# Nanobody mutations against a putative Exiguobacterium enzyme

A glutamate on a helix is the one acidic residue of this site, which otherwise combines polar side chains with a hydrophobic patch spread over helix, strands and loop. The target is a putative enzyme from Exiguobacterium, and the binder is a nanobody (VHH) of 113 residues.

Target sequence: MTVIQVKTAEQHQAVRMIRERVFVEEQGVPRNLEYDTHDETAIHLLVLDEQNRPVATGRTRPYDDQRMKVERVATLAATRGKGYGGELMRAMERVARREGRSILTLGAQVQAIPFYQGLGYNIMSDEFDDAGIPHRTMEKKI

Starting nanobody: QVQLQESGGGLVQPGGSLRLSCAASGTTSSSIFYGWYRQAPGKERELVASIIGRDFAFYAESVEGRFTISRDNVKNTLYLQMNSLKPEDTAMYYCRDSDTDSWGQGTQVTVSS

This is the structural model for those sequences.
Amino acid sequence: MTVIQVKTAEQHQAVRMIRERVFVEEQGVPRNLEYDTHDETAIHLLVLDEQNRPVATGRTRPYDDQRMKVERVATLAATRGKGYGGELMRAMERVARREGRSILTLGAQVQAIPFYQGLGYNIMSDEFDDAGIPHRTMEKKI
Amino acid sequence: QVQLQESGGGLVQPGGSLRLSCAASGTTSSSIFYGWYRQAPGKERELVASIIGRDFAFYAESVEGRFTISRDNVKNTLYLQMNSLKPEDTAMYYCRDSDTDSWGQGTQVTVSS
């Protein structure tokens, strides 16, 4: 598997395909909440499987002087449980270090908390609602 | 290096159809991101359709339902089927291999009544 930083219009369309299938179609997030202006300035990552098919994505952006925020982490349903999410998050940590940040922060859907805990992320907040789905803030010092 | 050659352009009346071809040549190609772009006189080049691998096609709103992108991996050929053509589809059409940042020389499509 390969993780790439998204640079071309064609690669961005792969990102949109994954987000559409996971957030809009599977989870029911309204499109006007899923896509926002951060999509134009964030660093987008794309995971390709062994056959070079797009399977997972996420974006990251500066949050403050010490933190990068990770958002829109999604893996296609048929490809879950194969380590693609973990490789995505390890690549996010490399990007954050390259960008001079020492902390990754994210809002985890509550069902995904064990996944992030297994990667060394710690819970930092009580539950909150985002787009009708309960979340908790999680962070990792990298 | 991958080299790309477009063909299939021409003059057609409104409502007509054309099929563009883009033949890729070079040693081994592992590229997975391909697109068709167009540039009308006085306008910027715009992405019209793209395909990822064999399975995922995307279209600009202005052509959705009328254009179909496809790829023959055996022939290393990218296609754009253009149906229900309109005068505003008049442009030079280019194929792109996004992984190698390779462009063809273009093929002219002219839709005129």
């Amino acid at each position: 598997m390969t993780v790439i930083q998204v640079k071309t219009a064609e690669q961005h369309q792969a990102v949109r395909m994954i987000r559409e299938r996971v957030f809009v179609e599977e989870q029911g997030v309204p499109r006007n909440l899923e896509y926002d202006t951060h999509d134009e300035t964030a660093i987008h990552l794309l995971v390709l499987d062994e056959q070079n098919r797009p399977v997972a994505t996420g974006r990251t952006r500066p949050y403050d002087d010490q933190r990068m925020k990770v958002e829109r982490v999604a893996t296609l349903a048929a490809t879950r449980g194969k380590g693609y999410g973990g490789e995505l998050m390890r690549a996010m940590e490399r990007v954050a270090r390259r960008e001079g940040r020492s902390i990754l922060t994210l809002g985890a859907q509550v069902q995904a908390i064990p996944f992030y805990q297994g990667l060394g992320y710690n819970i930092m907040s009580d539950e909150f609602d985002d787009a009708g789905i309960p979340h908790r803030t999680m962070e990792k010092k990298i | 290096q991958v080299q790309l050659q477009e063909s299939g352009g021409g003059l057609v009346q409104p409502g007509g159809s054309l099929r563009l071809s883009c033949a890729a040549s070079g040693t081994t190609s592992s590229s997975i991101f391909y697109g068709w772009y167009r540039q009308a006189p006085g306008k910027e080049r715009e992405l019209v359709a793209s395909i990822i691998g064999r399975d995922f096609a995307f279209y600009a709103e202005s052509v959705e339902g009328r254009f179909t992108i496809s790829r023959d991996n055996v022939k290393n050929t990218l296609y754009l089927q253009m149906n229900s053509l309109k005068p505003e589809d008049t442009a030079m059409y280019y194929c792109r291999d996004s992984d190698t940042d390779s462009w063809g020389q273009g093929t002219q499509v002219t839709v005129s009544s």

Nothing here has been measured, so all structures and effects on binding are a model's predictions.

In the starting complex, target E10 forms a salt bridge with binder R96 and a hydrogen bond with binder Y37, while binder F33, S50 and S98 lie against it. CDR1 reaches the target's strand residues I4, L46 and L48, and CDR2 covers target Q13, A14, M17 and P54. Each trial makes one mutation in the parent sequence, meaning the best design so far.

## 1. S98P

S98P, in CDR3, ranks far lower than the starting design. The serine hydrogen-bonds to target T8 and rests against T8 and E10, whereas the proline variant cannot be placed reliably on the target. Proline has no hydroxyl and restricts the backbone, and either change could disturb the fit. The parent sequence keeps S98.

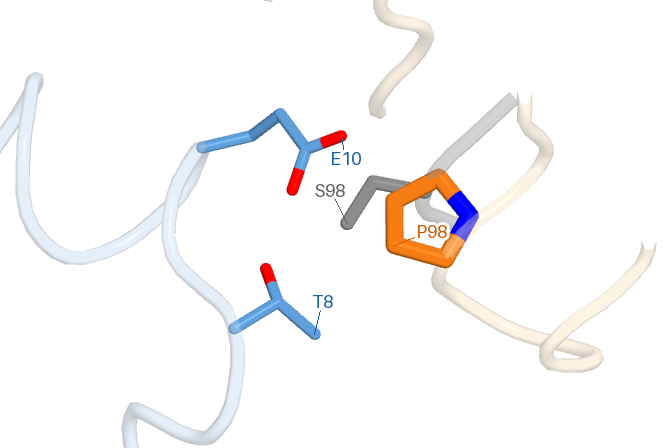
S98P beside target T8 and E10, with the old side chain in gray, the new one in orange and target residues in blue. These views use one predicted model apiece and draw its polar contacts as dashes; only those that persist from model to model count as bonds in the text.

## 2. F58S

F58S, in CDR2, comes out ahead in the prediction. The phenylalanine lies across target Q13 and M17, and serine keeps only the Q13 contact. Elsewhere, binder L47 now meets target E10 and Q13, and binder S50 gains a backbone hydrogen bond to Q13. Packing is lost between binder F33 and target L46, and between binder S98 and target T8.

Removing the rigid ring may let the neighboring residues settle against the helix. F58S enters the parent sequence.

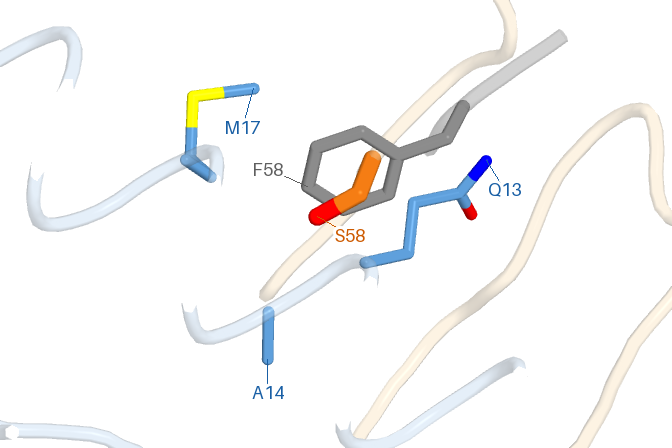
F58S with target Q13, A14 and M17.

## 3. I52V

The CDR2 mutation I52V is predicted to strengthen binding. Isoleucine touches target A14 and P54, while valine, one carbon smaller, touches only P54. Meanwhile binder F33 regains target L46 and adds L48. The smaller side chain plausibly lets CDR1 sit closer to the hydrophobic strands. I52V is carried forward alongside F58S.

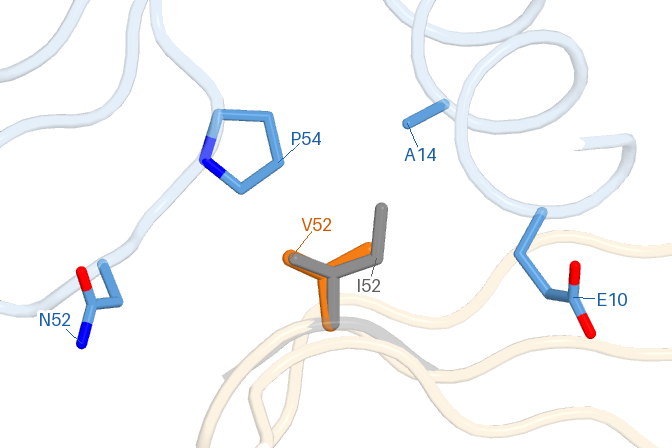
I52V among target E10, A14, N52 and P54.

## 4. F56I

With F56I, also in CDR2, the nanobody is expected to be a much weaker binder. In the parent sequence the ring spans target A14, M17 and P54, but with isoleucine the model finds no dependable binding arrangement. Both residues are hydrophobic, which suggests that the reach or flat face of the ring matters for bridging helix and loop. F56 stays.

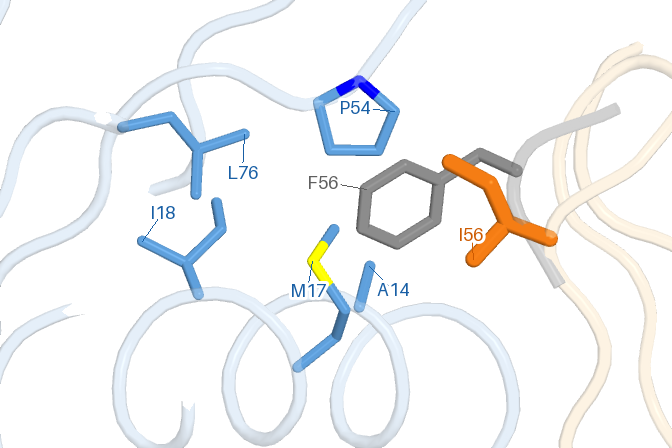
F56I with target A14, M17, I18, P54 and L76.

## 5. R96T

R96T, in CDR3, falls far behind in the prediction. Arginine makes the salt bridge to target E10, and with threonine the position of the nanobody becomes uncertain. A short, neutral side chain probably leaves the carboxylate enclosed in the interface without a countercharge. The mutation is dropped.

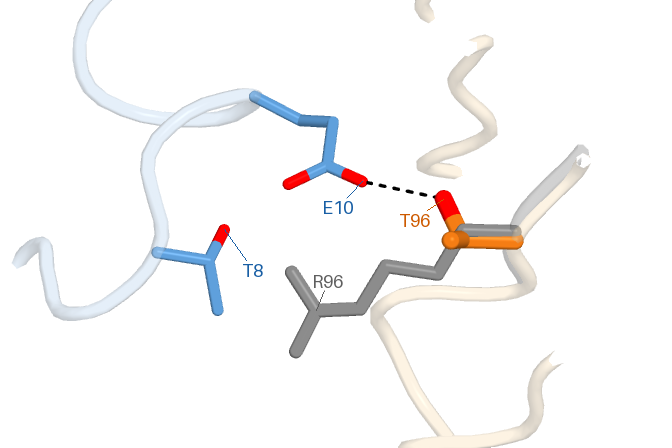
R96T near target T8 and E10.

## 6. G35N

The CDR1 mutation G35N ranks far below the parent sequence. Glycine only grazes target E10, and the asparagine variant has no trustworthy modelled complex. Having no side chain, glycine may leave the room that the glutamate and its binder partners need. G35 is retained.

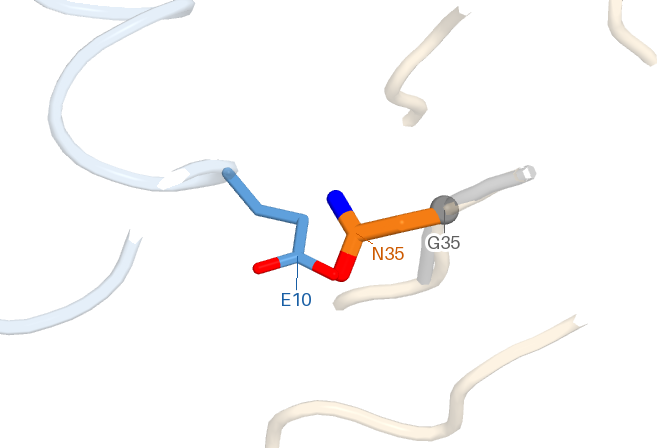
G35N next to target E10, with the variant laid onto the parent's pose.

## 7. I32M

I32M, in CDR1, is predicted to weaken binding sharply. Isoleucine lies against N52 in a target loop, and methionine does the same. The contacts do not explain so large a difference, and the parent sequence is unchanged.

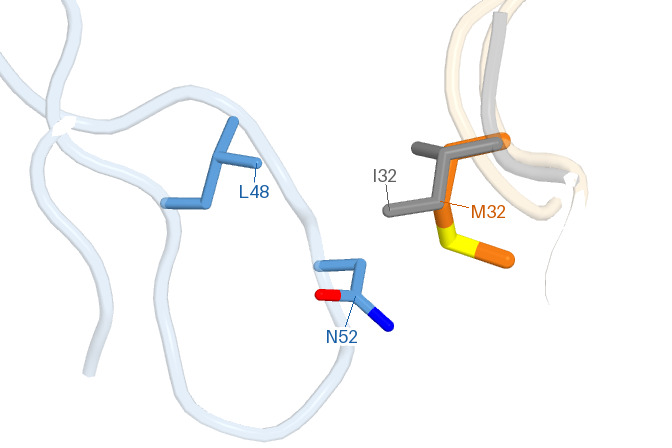
I32M beside target L48 and N52.

## 8. D55S

D55S, in CDR2, comes out far behind in the prediction. The aspartate makes only marginal contact with target R53, yet the serine variant yields no convincing placement. Longer-range attraction to the arginine, or a role in shaping CDR2, could be involved, but so slight a contact establishes neither. D55 remains.

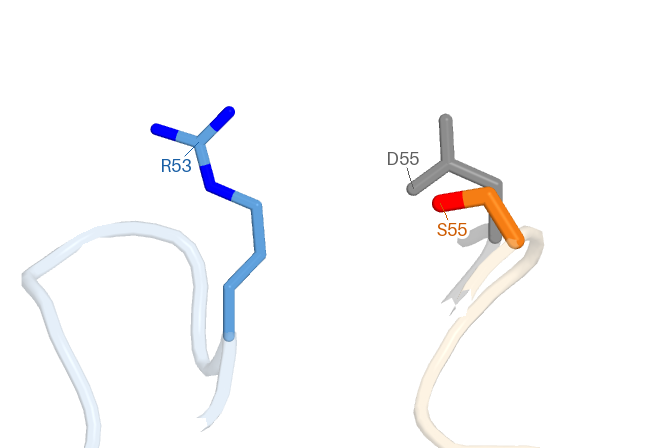
D55S and target R53.

## 9. S50K

A much weaker binder is expected from S50K, in CDR2. The serine sits against target E10 and hydrogen-bonds to Q13, including through the backbone. With lysine, the model cannot settle on a complex. A positive charge near E10 might look attractive, but the long side chain probably crowds this position, and it also removes the serine hydroxyl. The parent sequence keeps S50.

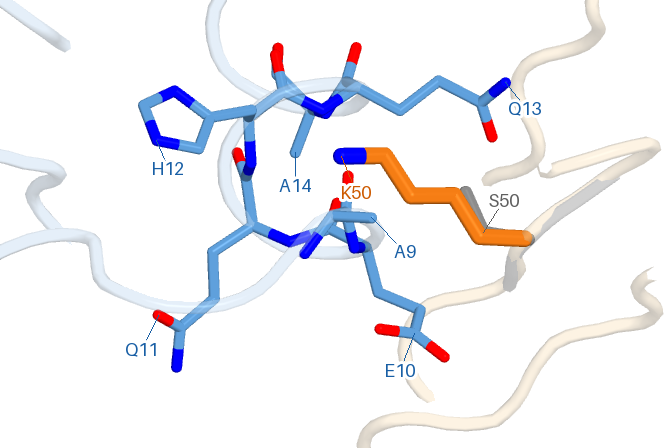
S50K overlaid on the parent's pose, with target residues A9 through A14.

## 10. S58L

S58L, in CDR2, ranks higher than the parent sequence. In the current parent, serine touches target Q13 and M17, and leucine holds both while adding A14. Binder I32 gains target L48, binder F56 exchanges target A14 for R53, and binder S50 loses its backbone hydrogen bond to target Q13.

Leucine may cover the helix more fully than serine while fitting more easily than the original phenylalanine. That would make shape, more than small size, the preference here. L58 joins V52 in the parent sequence.

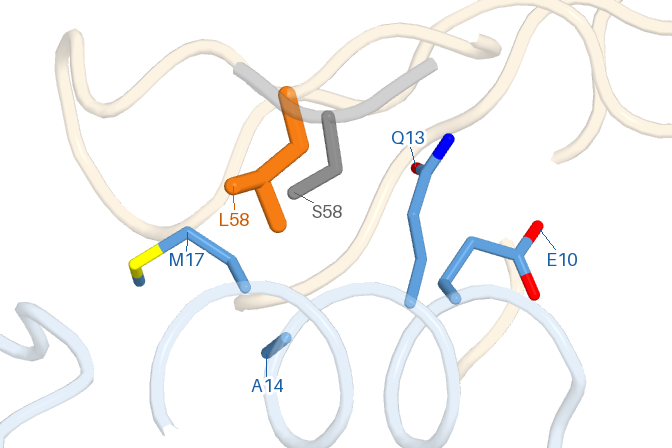
S58L with target E10, Q13, A14 and M17.

## 11. R96Y

R96Y is predicted to weaken binding greatly. It removes the CDR3 salt bridge to target E10, and no reliable binding geometry emerges. Tyrosine is large and can donate a hydrogen bond, but it is neutral. Taken with the threonine result, this points to a need for arginine's charge, perhaps together with its shape. R96 stays.

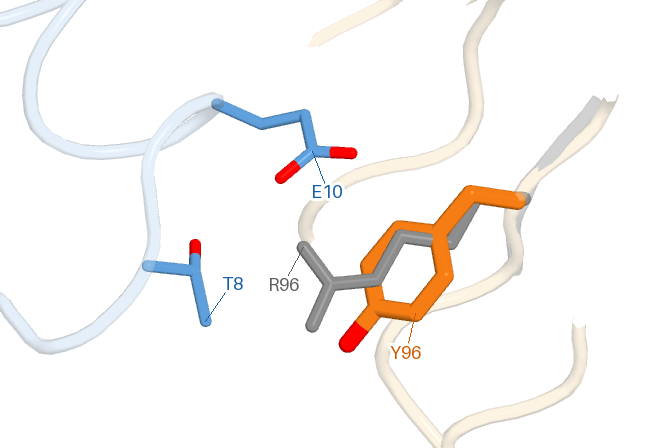
R96Y superimposed on the parent's pose, near target T8 and E10.

## 12. V52Y

V52Y puts the design far behind in the prediction. Valine rests on target P54, while the tyrosine variant cannot be positioned with confidence. Since valine also outranks isoleucine, space at this CDR2 position seems limited, and an aromatic ring probably exceeds it. V52 is kept.

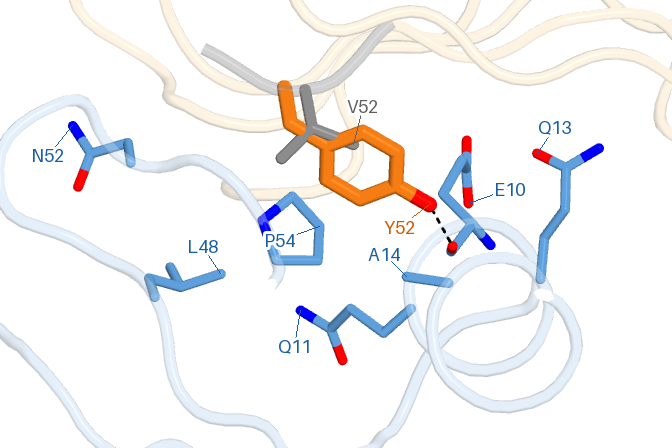
V52Y among target residues including A14, L48, N52 and P54.

## 13. F33L

The CDR1 mutation F33L ranks much lower than the parent sequence. Phenylalanine reaches target I4, L46 and L48 on the strands as well as E10 and Q11 on the helix. With leucine, the modelled complex is too uncertain to interpret. The smaller side chain likely cannot fill the space between these elements as the ring does, and the mutation is discarded.

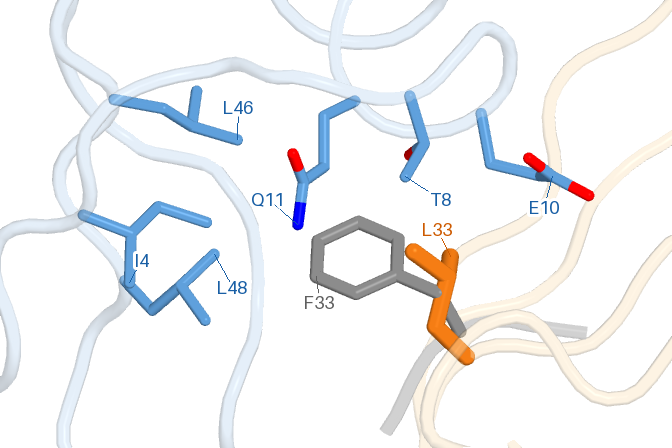
F33L laid onto the parent's pose, with target I4, T8, E10, Q11, L46 and L48.

## 14. S98I

S98I is expected to give a far weaker binder. In the current parent, this CDR3 serine hydrogen-bonds to both target T8 and E10, whereas isoleucine leaves the nanobody without a well-defined placement. Isoleucine and proline both lack the hydroxyl and add nonpolar bulk, so the position appears to suit a small polar residue. S98 remains.

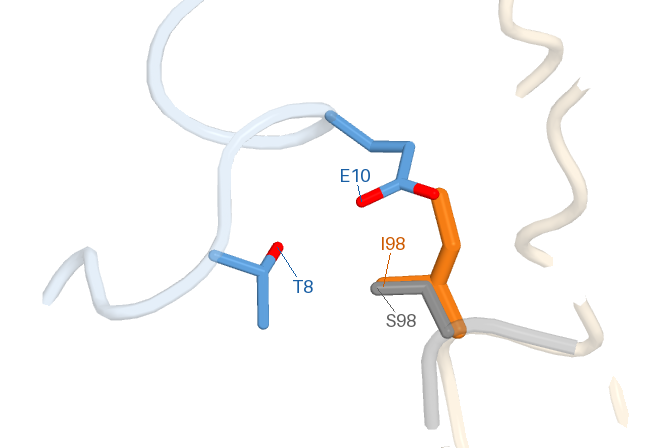
S98I overlaid on the parent's pose, beside target T8 and E10.

## 15. F56R

F56R comes out far behind the parent sequence in the prediction. The CDR2 phenylalanine now contacts target M17, R53 and P54. Arginine keeps only P54 and brings its positive charge close to target R21. Repulsion may add to the cost, but neutral isoleucine also ranks far lower, so loss of the ring is the likelier shared cause. The mutation is not kept.

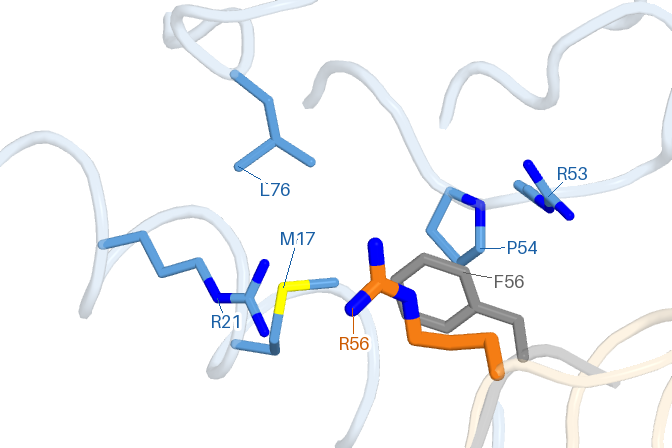
F56R with target M17, R21, R53, P54 and L76.

## The final design and what the target favors

The best design is the one from trial 10, which differs from the start by I52V and F58L. It ranks far higher than the starting nanobody, and its interface is predicted with confidence.

Final nanobody: QVQLQESGGGLVQPGGSLRLSCAASGTTSSSIFYGWYRQAPGKERELVASIVGRDFALYAESVEGRFTISRDNVKNTLYLQMNSLKPEDTAMYYCRDSDTDSWGQGTQVTVSS

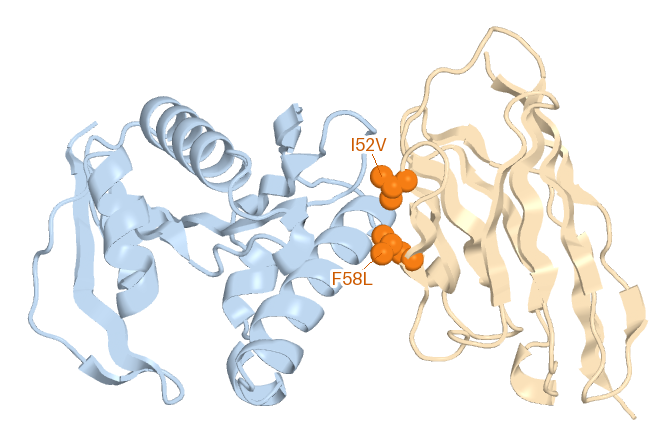
The whole final complex, with the target in pale blue, the binder in pale orange and the side chains that differ from the start as orange spheres.

The predictions favor a close, polar setting for target E10. On the binder, R96 supplies the countercharge, Y37 and S98 supply hydrogen bonds, and small residues at 35 and 50 appear to leave the necessary room. The serines at 50 and 98 also hydrogen-bond to target Q13 and T8, respectively.

Around this center, the predictions favor phenylalanine at binder position 33, against target I4, L46 and L48, and at 56, against target M17, R53 and P54. Aliphatic side chains of the appropriate size complete the surface, with valine at binder position 52 on target P54 and leucine at 58 along target Q13, A14 and M17. Binder I32 and D55 are also preferred to their tested replacements, for reasons the contacts leave open.

The changes to avoid, according to the predictions, are neutral replacements for binder R96, added bulk at 35, 50 or 52, nonpolar residues at 98, and loss of the aromatic ring at 33 or 56.